# Editing an antibody Fv against ribosomal protein L7AE

The target is LSU ribosomal protein L7AE from Bacillota.

Target sequence: MERLRSSKKRIIGLKQTLKAIKNGTVNIVYLANDADEPIKNSILEECRGKDIEIVQIDTMKKLGEACGIDVNASCASILKG

Starting Fv, with each chain numbered sequentially: VH: QVQLQQSGPGLVKPSGTLSLTCAVSGASISSGFMWSWVRQSPGRGLEWIGGIYHDGSAYYSPSLKSRVTMSVDQPKNQFSLHLTSVTAADTAVYYCARLLLPNDYWGQGTLVTVSS VL: DIQLTQSPSSLSVSVGDRVTITCRASQAVGFLLAWYQQKPGKAPKLLLYAGSILQSGVPSRFSGSGSGTDFTLTISSLQPEDFATYYCQHNDDYKFFGGGTKVEIK

Co-folded model of the target and the binder:
Amino acid sequence: MERLRSSKKRIIGLKQTLKAIKNGTVNIVYLANDADEPIKNSILEECRGKDIEIVQIDTMKKLGEACGIDVNASCASILKG
Amino acid sequence: QVQLQQSGPGLVKPSGTLSLTCAVSGASISSGFMWSWVRQSPGRGLEWIGGIYHDGSAYYSPSLKSRVTMSVDQPKNQFSLHLTSVTAADTAVYYCARLLLPNDYWGQGTLVTVSS
Amino acid sequence: DIQLTQSPSSLSVSVGDRVTITCRASQAVGFLLAWYQQKPGKAPKLLLYAGSILQSGVPSRFSGSGSGTDFTLTISSLQPEDFATYYCQHNDDYKFFGGGTKVEIK
Repeated sequence: MERLRSSKKRIIGLKQTLKAIKNGTVNIVYLANDADEPIKNSILEECRGKDIEIVQIDTMKKLGEACGIDVNASCASILKG
Repeated sequence: QVQLQQSGPGLVKPSGTLSLTCAVSGASISSGFMWSWVRQSPGRGLEWIGGIYHDGSAYYSPSLKSRVTMSVDQPKNQFSLHLTSVTAADTAVYYCARLLLPNDYWGQGTLVTVSS
Repeated sequence: DIQLTQSPSSLSVSVGDRVTITCRASQAVGFLLAWYQQKPGKAPKLLLYAGSILQSGVPSRFSGSGSGTDFTLTISSLQPEDFATYYCQHNDDYKFFGGGTKVEIK
């Protein structure tokens, strides 16, 4: 979680995160435990076979807070390098 | 084809320090993933000891935290385990691992015996 | 700290039996729960991750279910190569293992 809080290269939300996974521009994905199952399954499937760390966060509220936004977030990531 | 190759002595005297090194090939230690040590006492279960990132940030099992340190040698693409004040209870097979699921990798295992 | 309690600790079963192993977490761990198989003298082998997703090359007779605190590994029809010890693992910043379940031939 601390890496996400301190990053200047955050990606937030399902669409942007899936795109970054597909493009190989991230190696870590944060995923809220209380996100809808279709969202979690989409992320997990896109990560299959790739060297990507998946970090579970308790709630979408906590993930949003870690991203520095006033709304819930289902998933987020950090751009490589 | 990521490979983890362990090295270190298989015998340590009581009250001594257990030291193991894991050499990584096929991947960079600086990839941003956690590098872990896991042990298994004879006839018993797996115990995660801790893990370290390339920047030196480490997470240690609470039960071992007071006796364990880990380090990374980025130029050599290696990471190491140090467990102090060992007793017979620390006799185990020790594995290094990258526990990045589903793409986990494990070292070959090293039996370390703590005996006089 | 999250503790993972597997039950049973051991099973004595025959080829063809349906095997069910449970893993209970002391706190909700969500969906990042893995299952490993380990045979003597070998490193653990990942079977399932994220509670229910089969690792590549793992036979479909293995299945997983559950979320939160209660997770189950099922082998629908045990084969001779399935005699092993099975571990659940919560794979977060701390990568704690359950105590293991030894599946033995009756």

All structures and outcomes here are computed predictions, and none has been confirmed by experiment.

## Heavy-chain R98Y with light-chain G30A and F31W

Heavy-chain Arg98 in CDR-H3 forms a salt bridge with target Asp51. In CDR-L1, light-chain Gly30 grazes target Asn33 and Gln56, while light-chain Phe31 rests against target Leu31, Asn33, Lys40, Leu44 and Gln56, hydrogen bonding to the last through its backbone.

The design ranks far lower than the starting Fv, which remains the baseline. No reliable pose emerges. Losing the salt bridge or crowding the Phe31 site could be responsible, but the edits cannot be separated.

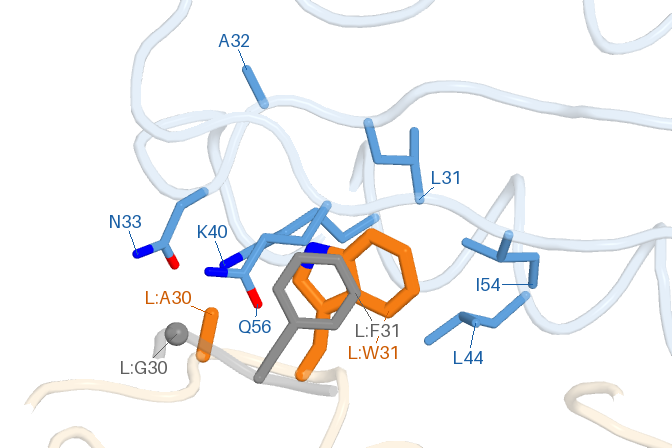
Light-chain F31W and G30A near target Leu31, Asn33, Lys40, Leu44 and Gln56, with old side chains gray, new ones orange and target residues blue. Dashes in these pictures mark polar contacts in a single prediction; only those that persist from model to model count as bonds in the text.

## Light-chain D92T

Light-chain Asp92 in CDR-L3 only brushes target Val55 and Gln56.

With threonine here, the design ranks far higher and becomes the baseline. Thr92 makes the same faint contacts, so these do not explain the gain. Elsewhere, heavy-chain Asp55 gains a salt bridge to target Arg3 and light-chain Asn91 a backbone hydrogen bond to target Gln56, while contacts with target Asn27 and Ile52 drop away. Removing a negative charge may help the Fv settle against a strand that carries target Glu53.

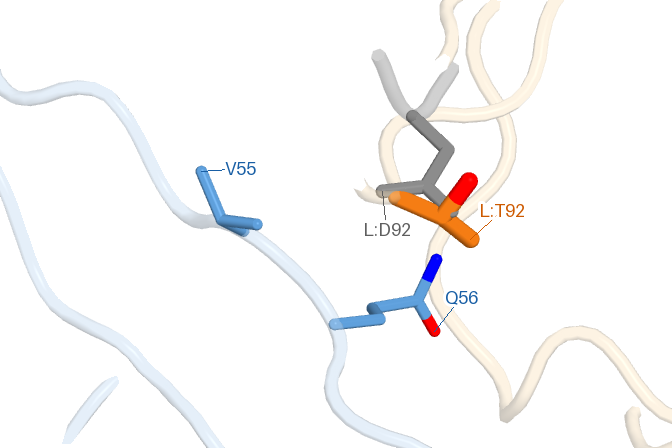
Light-chain D92T beside target Val55 and Gln56.

## Light-chain L32R

Light-chain Leu32 in CDR-L1 lies against target Leu44, Ile54 and Gln56, with a backbone hydrogen bond to Gln56.

The edit ranks higher and is carried forward. Arg32 keeps that bond and the Leu44 contact, and adds a salt bridge to target Glu37 and a hydrogen bond to target Asn41. These polar links plausibly outweigh the nearby positive charge of target Lys40.

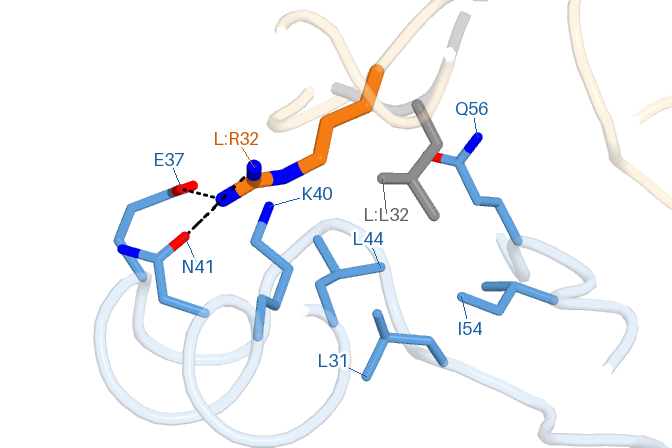
Light-chain L32R among target Glu37, Lys40, Asn41, Leu44 and Gln56.

## Heavy-chain P102V and D104S with light-chain D93S

In CDR-H3, heavy-chain Pro102 touches target Gly49 and Lys50, and heavy-chain Asp104 has no stable partner. Light-chain Asp93 in CDR-L3 contacts target Met1 and hydrogen bonds to its backbone.

Together the edits rank higher, giving a new baseline. The pose shifts: Val102 nestles against target Cys47 and Ile54 and forms a backbone-to-backbone hydrogen bond with target Gly49, while neither serine holds a steady contact. Valine offers the backbone NH that proline lacks, which may help, but so may the removal of two negative charges or the shift itself.

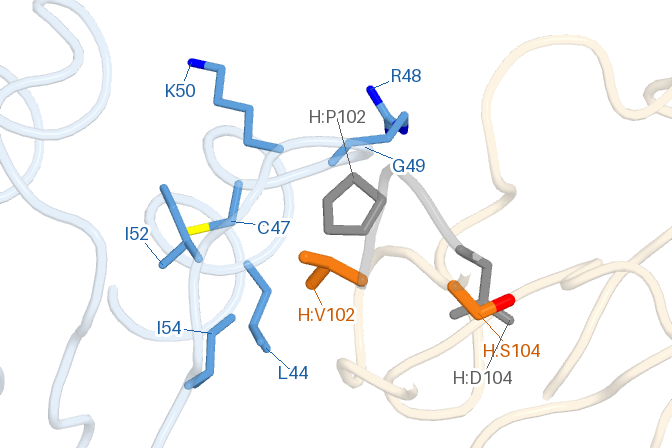
Heavy-chain P102V and D104S near target Cys47, Gly49, Lys50 and Ile54, with the old binder laid onto the new pose.

## Heavy-chain F33Y with light-chain R32W and Y49F

Heavy-chain Phe33 in CDR-H1 covers target Asn27, Asp51, Ile52 and Glu53. In the shifted pose, light-chain Arg32 leans only on target Gln56. Light-chain Tyr49, a framework residue, lies along target Leu44 and Arg48 and hydrogen bonds to both backbones.

This combination ranks far lower and is dropped. Tyr33 bonds to the target Asp51 backbone but leaves Asn27 and Ile52. Trp32 contacts target Ile54 through Gln56, while light-chain Phe31 loses Ile54 and Gln56. Phe49, lacking a hydroxyl, loses both hydrogen bonds. Any of these changes could contribute.

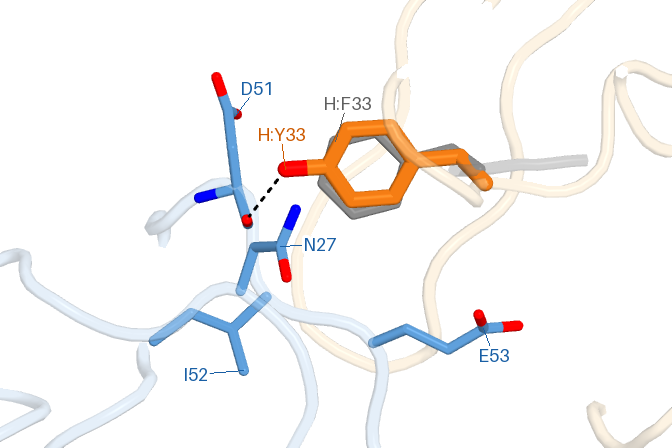
Heavy-chain F33Y against target Asn27, Asp51, Ile52 and Glu53.

## Heavy-chain F33L

This edit changes only heavy-chain Phe33, the ring spanning target Asn27 and Asp51 through Glu53.

The ranking is about the same, and the baseline stands. Leu33 touches only target Asp51, suggesting that the ring's wider coverage is dispensable.

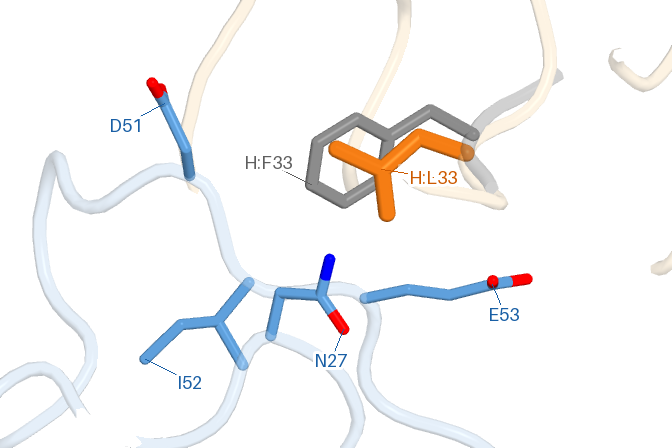
Heavy-chain F33L near target Asn27, Asp51, Ile52 and Glu53.

## Heavy-chain F33H

Histidine puts a smaller, polar ring where heavy-chain Phe33 meets those same four target residues.

The design ranks level with the baseline, so Phe33 stays. His33 hydrogen bonds to the side chain and backbone of target Asn27 and still touches Asp51. The new bonds may simply offset the lost contact with Ile52 and Glu53.

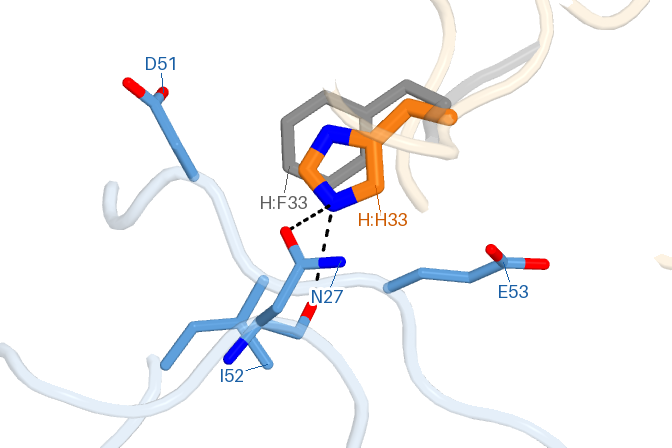
Heavy-chain F33H with target Asn27, Asp51, Ile52 and Glu53.

## Light-chain G30A

Light-chain Gly30, in marginal contact with target Asn33 and Gln56, now gains a methyl group as the sole edit.

The ranking hardly moves, and the edit is not kept. Ala30 stays equally peripheral. Light-chain Arg32 gains a hydrogen bond to the target Ile54 backbone as light-chain Phe31 loses its bond to Gln56. This tolerance points suspicion toward the other two edits in the first design, although the baseline has since changed.

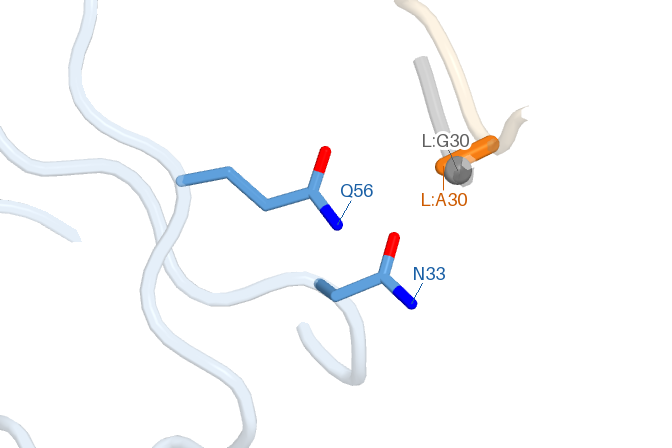
Light-chain G30A beside target Asn33 and Gln56.

## Heavy-chain L101Y

Heavy-chain Leu101 in CDR-H3 just reaches target Leu44.

Tyrosine ranks lower, so leucine stays. Tyr101 presses against target Leu44 and Ile54, but light-chain Ala50 loses its own contact with Leu44. The larger ring may be competing for a hydrophobic patch that the light chain already covers.

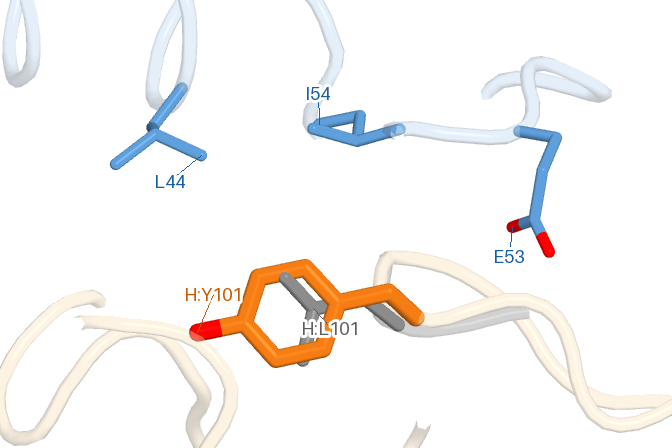
Heavy-chain L101Y near target Leu44, Glu53 and Ile54.

## Light-chain G30S

Serine brings a hydroxyl to light-chain Gly30, which skims target Asn33 and Gln56.

The result ties roughly with the baseline, which is retained. Ser30 hydrogen bonds to both residues, but light-chain Phe31 again loses its bond to Gln56. Bonds at this edge may gain little over those the same groups could make with water.

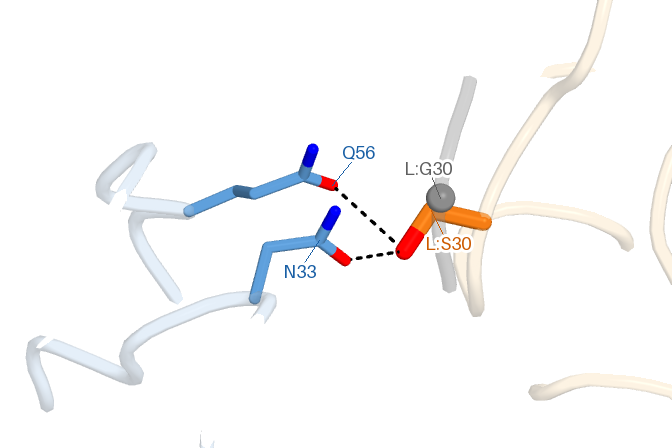
Light-chain G30S next to target Asn33 and Gln56.

## Heavy-chain L100H

Heavy-chain Leu100 in CDR-H3 sits against target Asp51, Ile52 and Glu53.

The design ranks far lower and is discarded. Its pose is too uncertain to read contacts from. Despite the acidic neighbors, the site probably favors leucine's nonpolar shape over a rigid, polar ring.

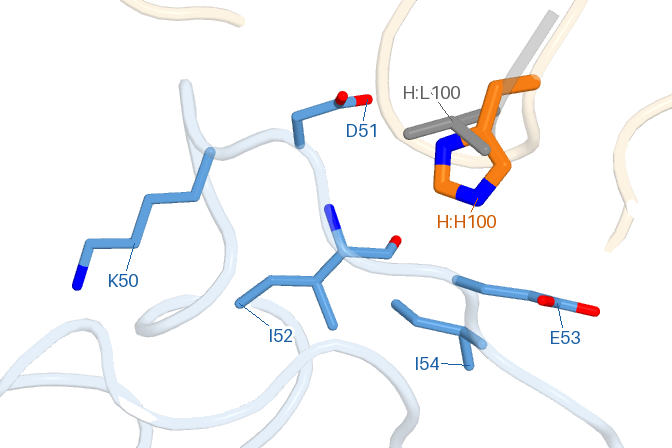
Heavy-chain L100H by target Asp51, Ile52 and Glu53.

## Heavy-chain L100S with light-chain F31L and L54I

Heavy-chain Leu100 contacts target Asp51 through Glu53. Light-chain Phe31 touches target Leu31, Leu44, Ile54 and Gln56, with a backbone bond to Gln56. Light-chain Leu54 in CDR-L2 bonds through its backbone to target Arg48.

The three edits rank far lower, leaving the baseline unchanged. Ser100 bonds to the target Ile52 backbone but otherwise touches only Glu53. Light-chain Leu31 retains just target Leu44 and Gln56, without the hydrogen bond, while light-chain Ile54 preserves the Arg48 bond. Shrinking two hydrophobic side chains is a likely cause, though no edit is isolated.

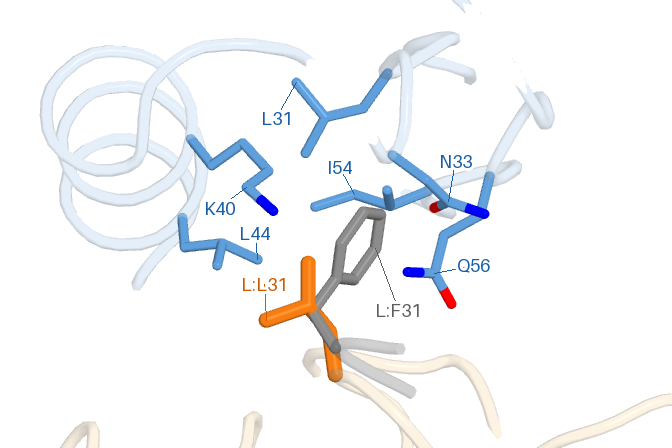
Light-chain F31L among target Leu31, Leu44, Ile54 and Gln56.

## Light-chain V29L

Light-chain Val29 in CDR-L1 has only fleeting contact with target Gln56.

There is no clear change in rank, and valine remains. Leu29 hydrogen bonds to Gln56 through its backbone, so the larger side chain seems to offer the target little.

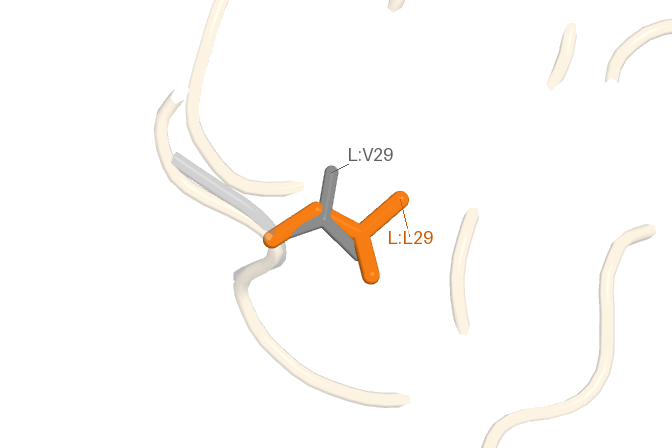
Light-chain V29L, with no target residue close enough to draw.

## Light-chain Y49D

Light-chain Tyr49 rests on target Leu44 and Arg48 and hydrogen bonds to their backbones.

Aspartate ranks lower and is not adopted. Asp49 scarcely reaches Arg48 and forms no salt bridge with it. The short side chain appears unable to replace either the ring's surface or the hydroxyl's bonds.

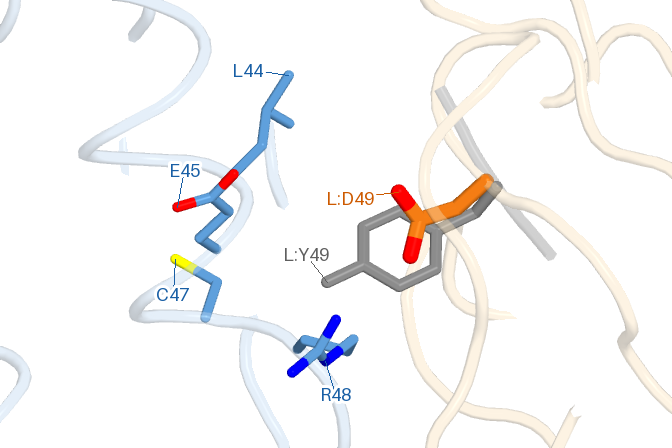
Light-chain Y49D near target Leu44, Glu45, Cys47 and Arg48.

## Heavy-chain S31D

Heavy-chain Ser31 in CDR-H1 makes a backbone hydrogen bond to target Asn27.

The design ranks about even with the baseline, which keeps serine. Asp31 makes the same bond, as expected for a contact that does not use the side chain.

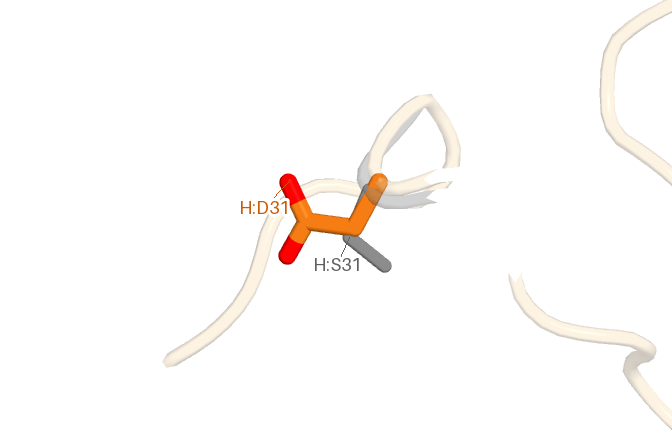
Heavy-chain S31D, with no target residue near enough to be shown.

## Light-chain Y49W

A larger aromatic replaces light-chain Tyr49, which both touches and hydrogen bonds to target Leu44 and Arg48.

Tryptophan ranks lower, and tyrosine stays. Trp49 contacts both residues but loses the hydrogen bonds, and heavy-chain Val102 loses its bond to target Gly49. Phenylalanine and aspartate also forfeit tyrosine's bonds, suggesting that this site needs a hydroxyl held at the right reach.

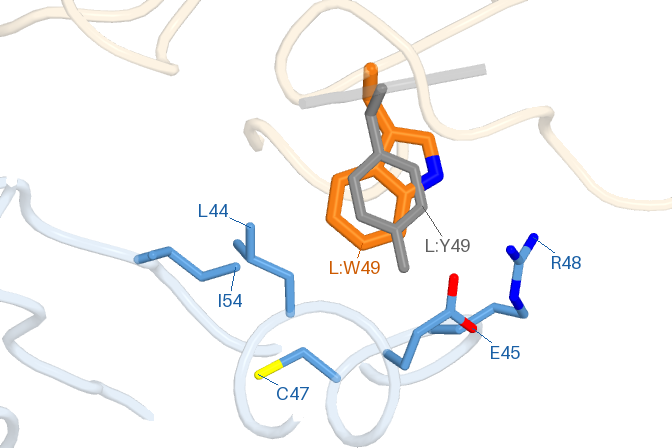
Light-chain Y49W near target Leu44, Arg48 and Ile54.

## Light-chain G30Y

Light-chain Gly30, at the fringe of target Asn33 and Gln56, takes on a bulky ring.

The rank is essentially unchanged, so the baseline keeps glycine. Tyr30 lies against both residues, while light-chain Phe31 loses its Gln56 bond, as it does with alanine and serine. There seems to be room here but little to gain.

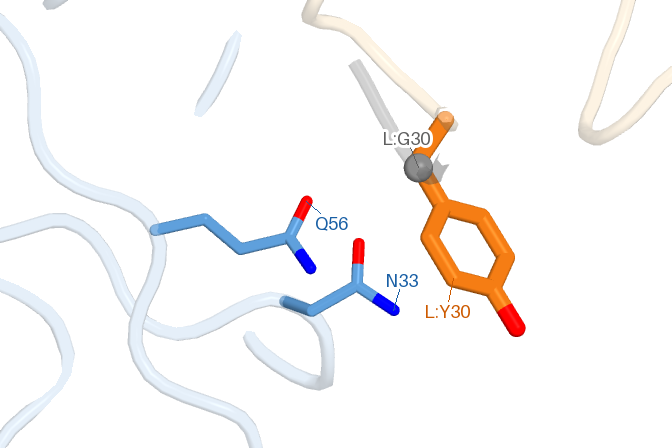
Light-chain G30Y alongside target Asn33 and Gln56.

## Light-chain N91D

Light-chain Asn91 in CDR-L3 lightly touches target Glu53.

This design ranks about the same and is not carried forward. Asp91 places a negative charge close to Glu53, yet the expected penalty does not appear, and the contacts do not say why.

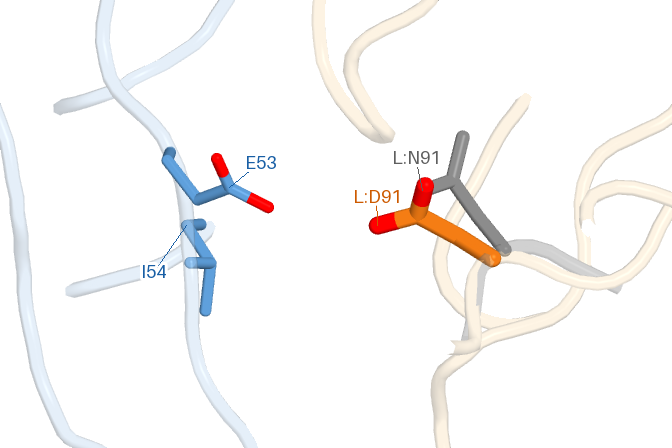
Light-chain N91D near target Glu53 and Ile54.

## The final design

The best design carries heavy-chain P102V and D104S with light-chain L32R, D92T and D93S. It ranks far higher than the start, and its interface is predicted with confidence.

Final sequence: VH: QVQLQQSGPGLVKPSGTLSLTCAVSGASISSGFMWSWVRQSPGRGLEWIGGIYHDGSAYYSPSLKSRVTMSVDQPKNQFSLHLTSVTAADTAVYYCARLLLVNSYWGQGTLVTVSS VL: DIQLTQSPSSLSVSVGDRVTITCRASQAVGFRLAWYQQKPGKAPKLLLYAGSILQSGVPSRFSGSGSGTDFTLTISSLQPEDFATYYCQHNTSYKFFGGGTKVEIK

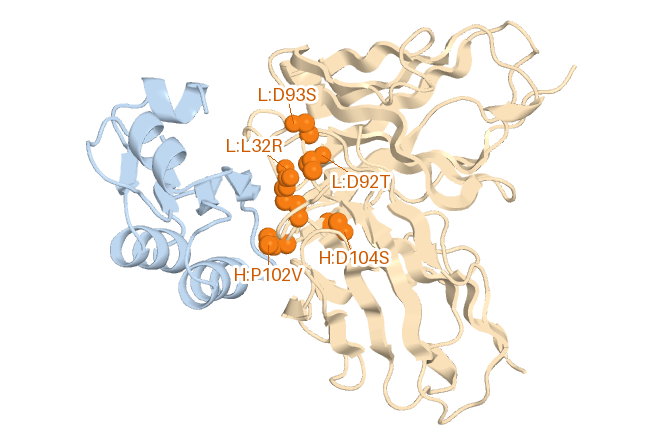
The final complex, with the target pale blue, the binder pale orange and side chains that differ from the start as orange spheres.

## What this target wants from a binder

The predictions favor a binder that covers the target from the Leu44 helix, through the Arg48 to Ile52 loop, to the strand bearing Gln56. On the helix side they favor light-chain Tyr49, with both ring and hydroxyl, supported by nonpolar light-chain Ala50 and Ile53. Light-chain Phe31 bridges helix and strand, though its replacements are tested only in combination.

Along the loop, the favored arrangement is a nonpolar leucine at heavy-chain 100 and a valine at heavy-chain 102, whose backbone pairs with target Gly49. Heavy-chain Arg98 and Asn103 supply a salt bridge and a hydrogen bond to target Asp51. The separate contributions of these last three residues are untested.

Neutral threonine is strongly favored over aspartate at light-chain 92, although aspartate is tolerated at 91. Arginine is favored over leucine at light-chain 32, but its salt bridge does not survive the pose shift. Light-chain 29 and 30 and heavy-chain 31 and 33 accept single edits without benefit.

The predictions argue against replacing light-chain Tyr49, putting polar residues at heavy-chain 100, or placing a bulky ring at heavy-chain 101, where added contact comes with a lower rank.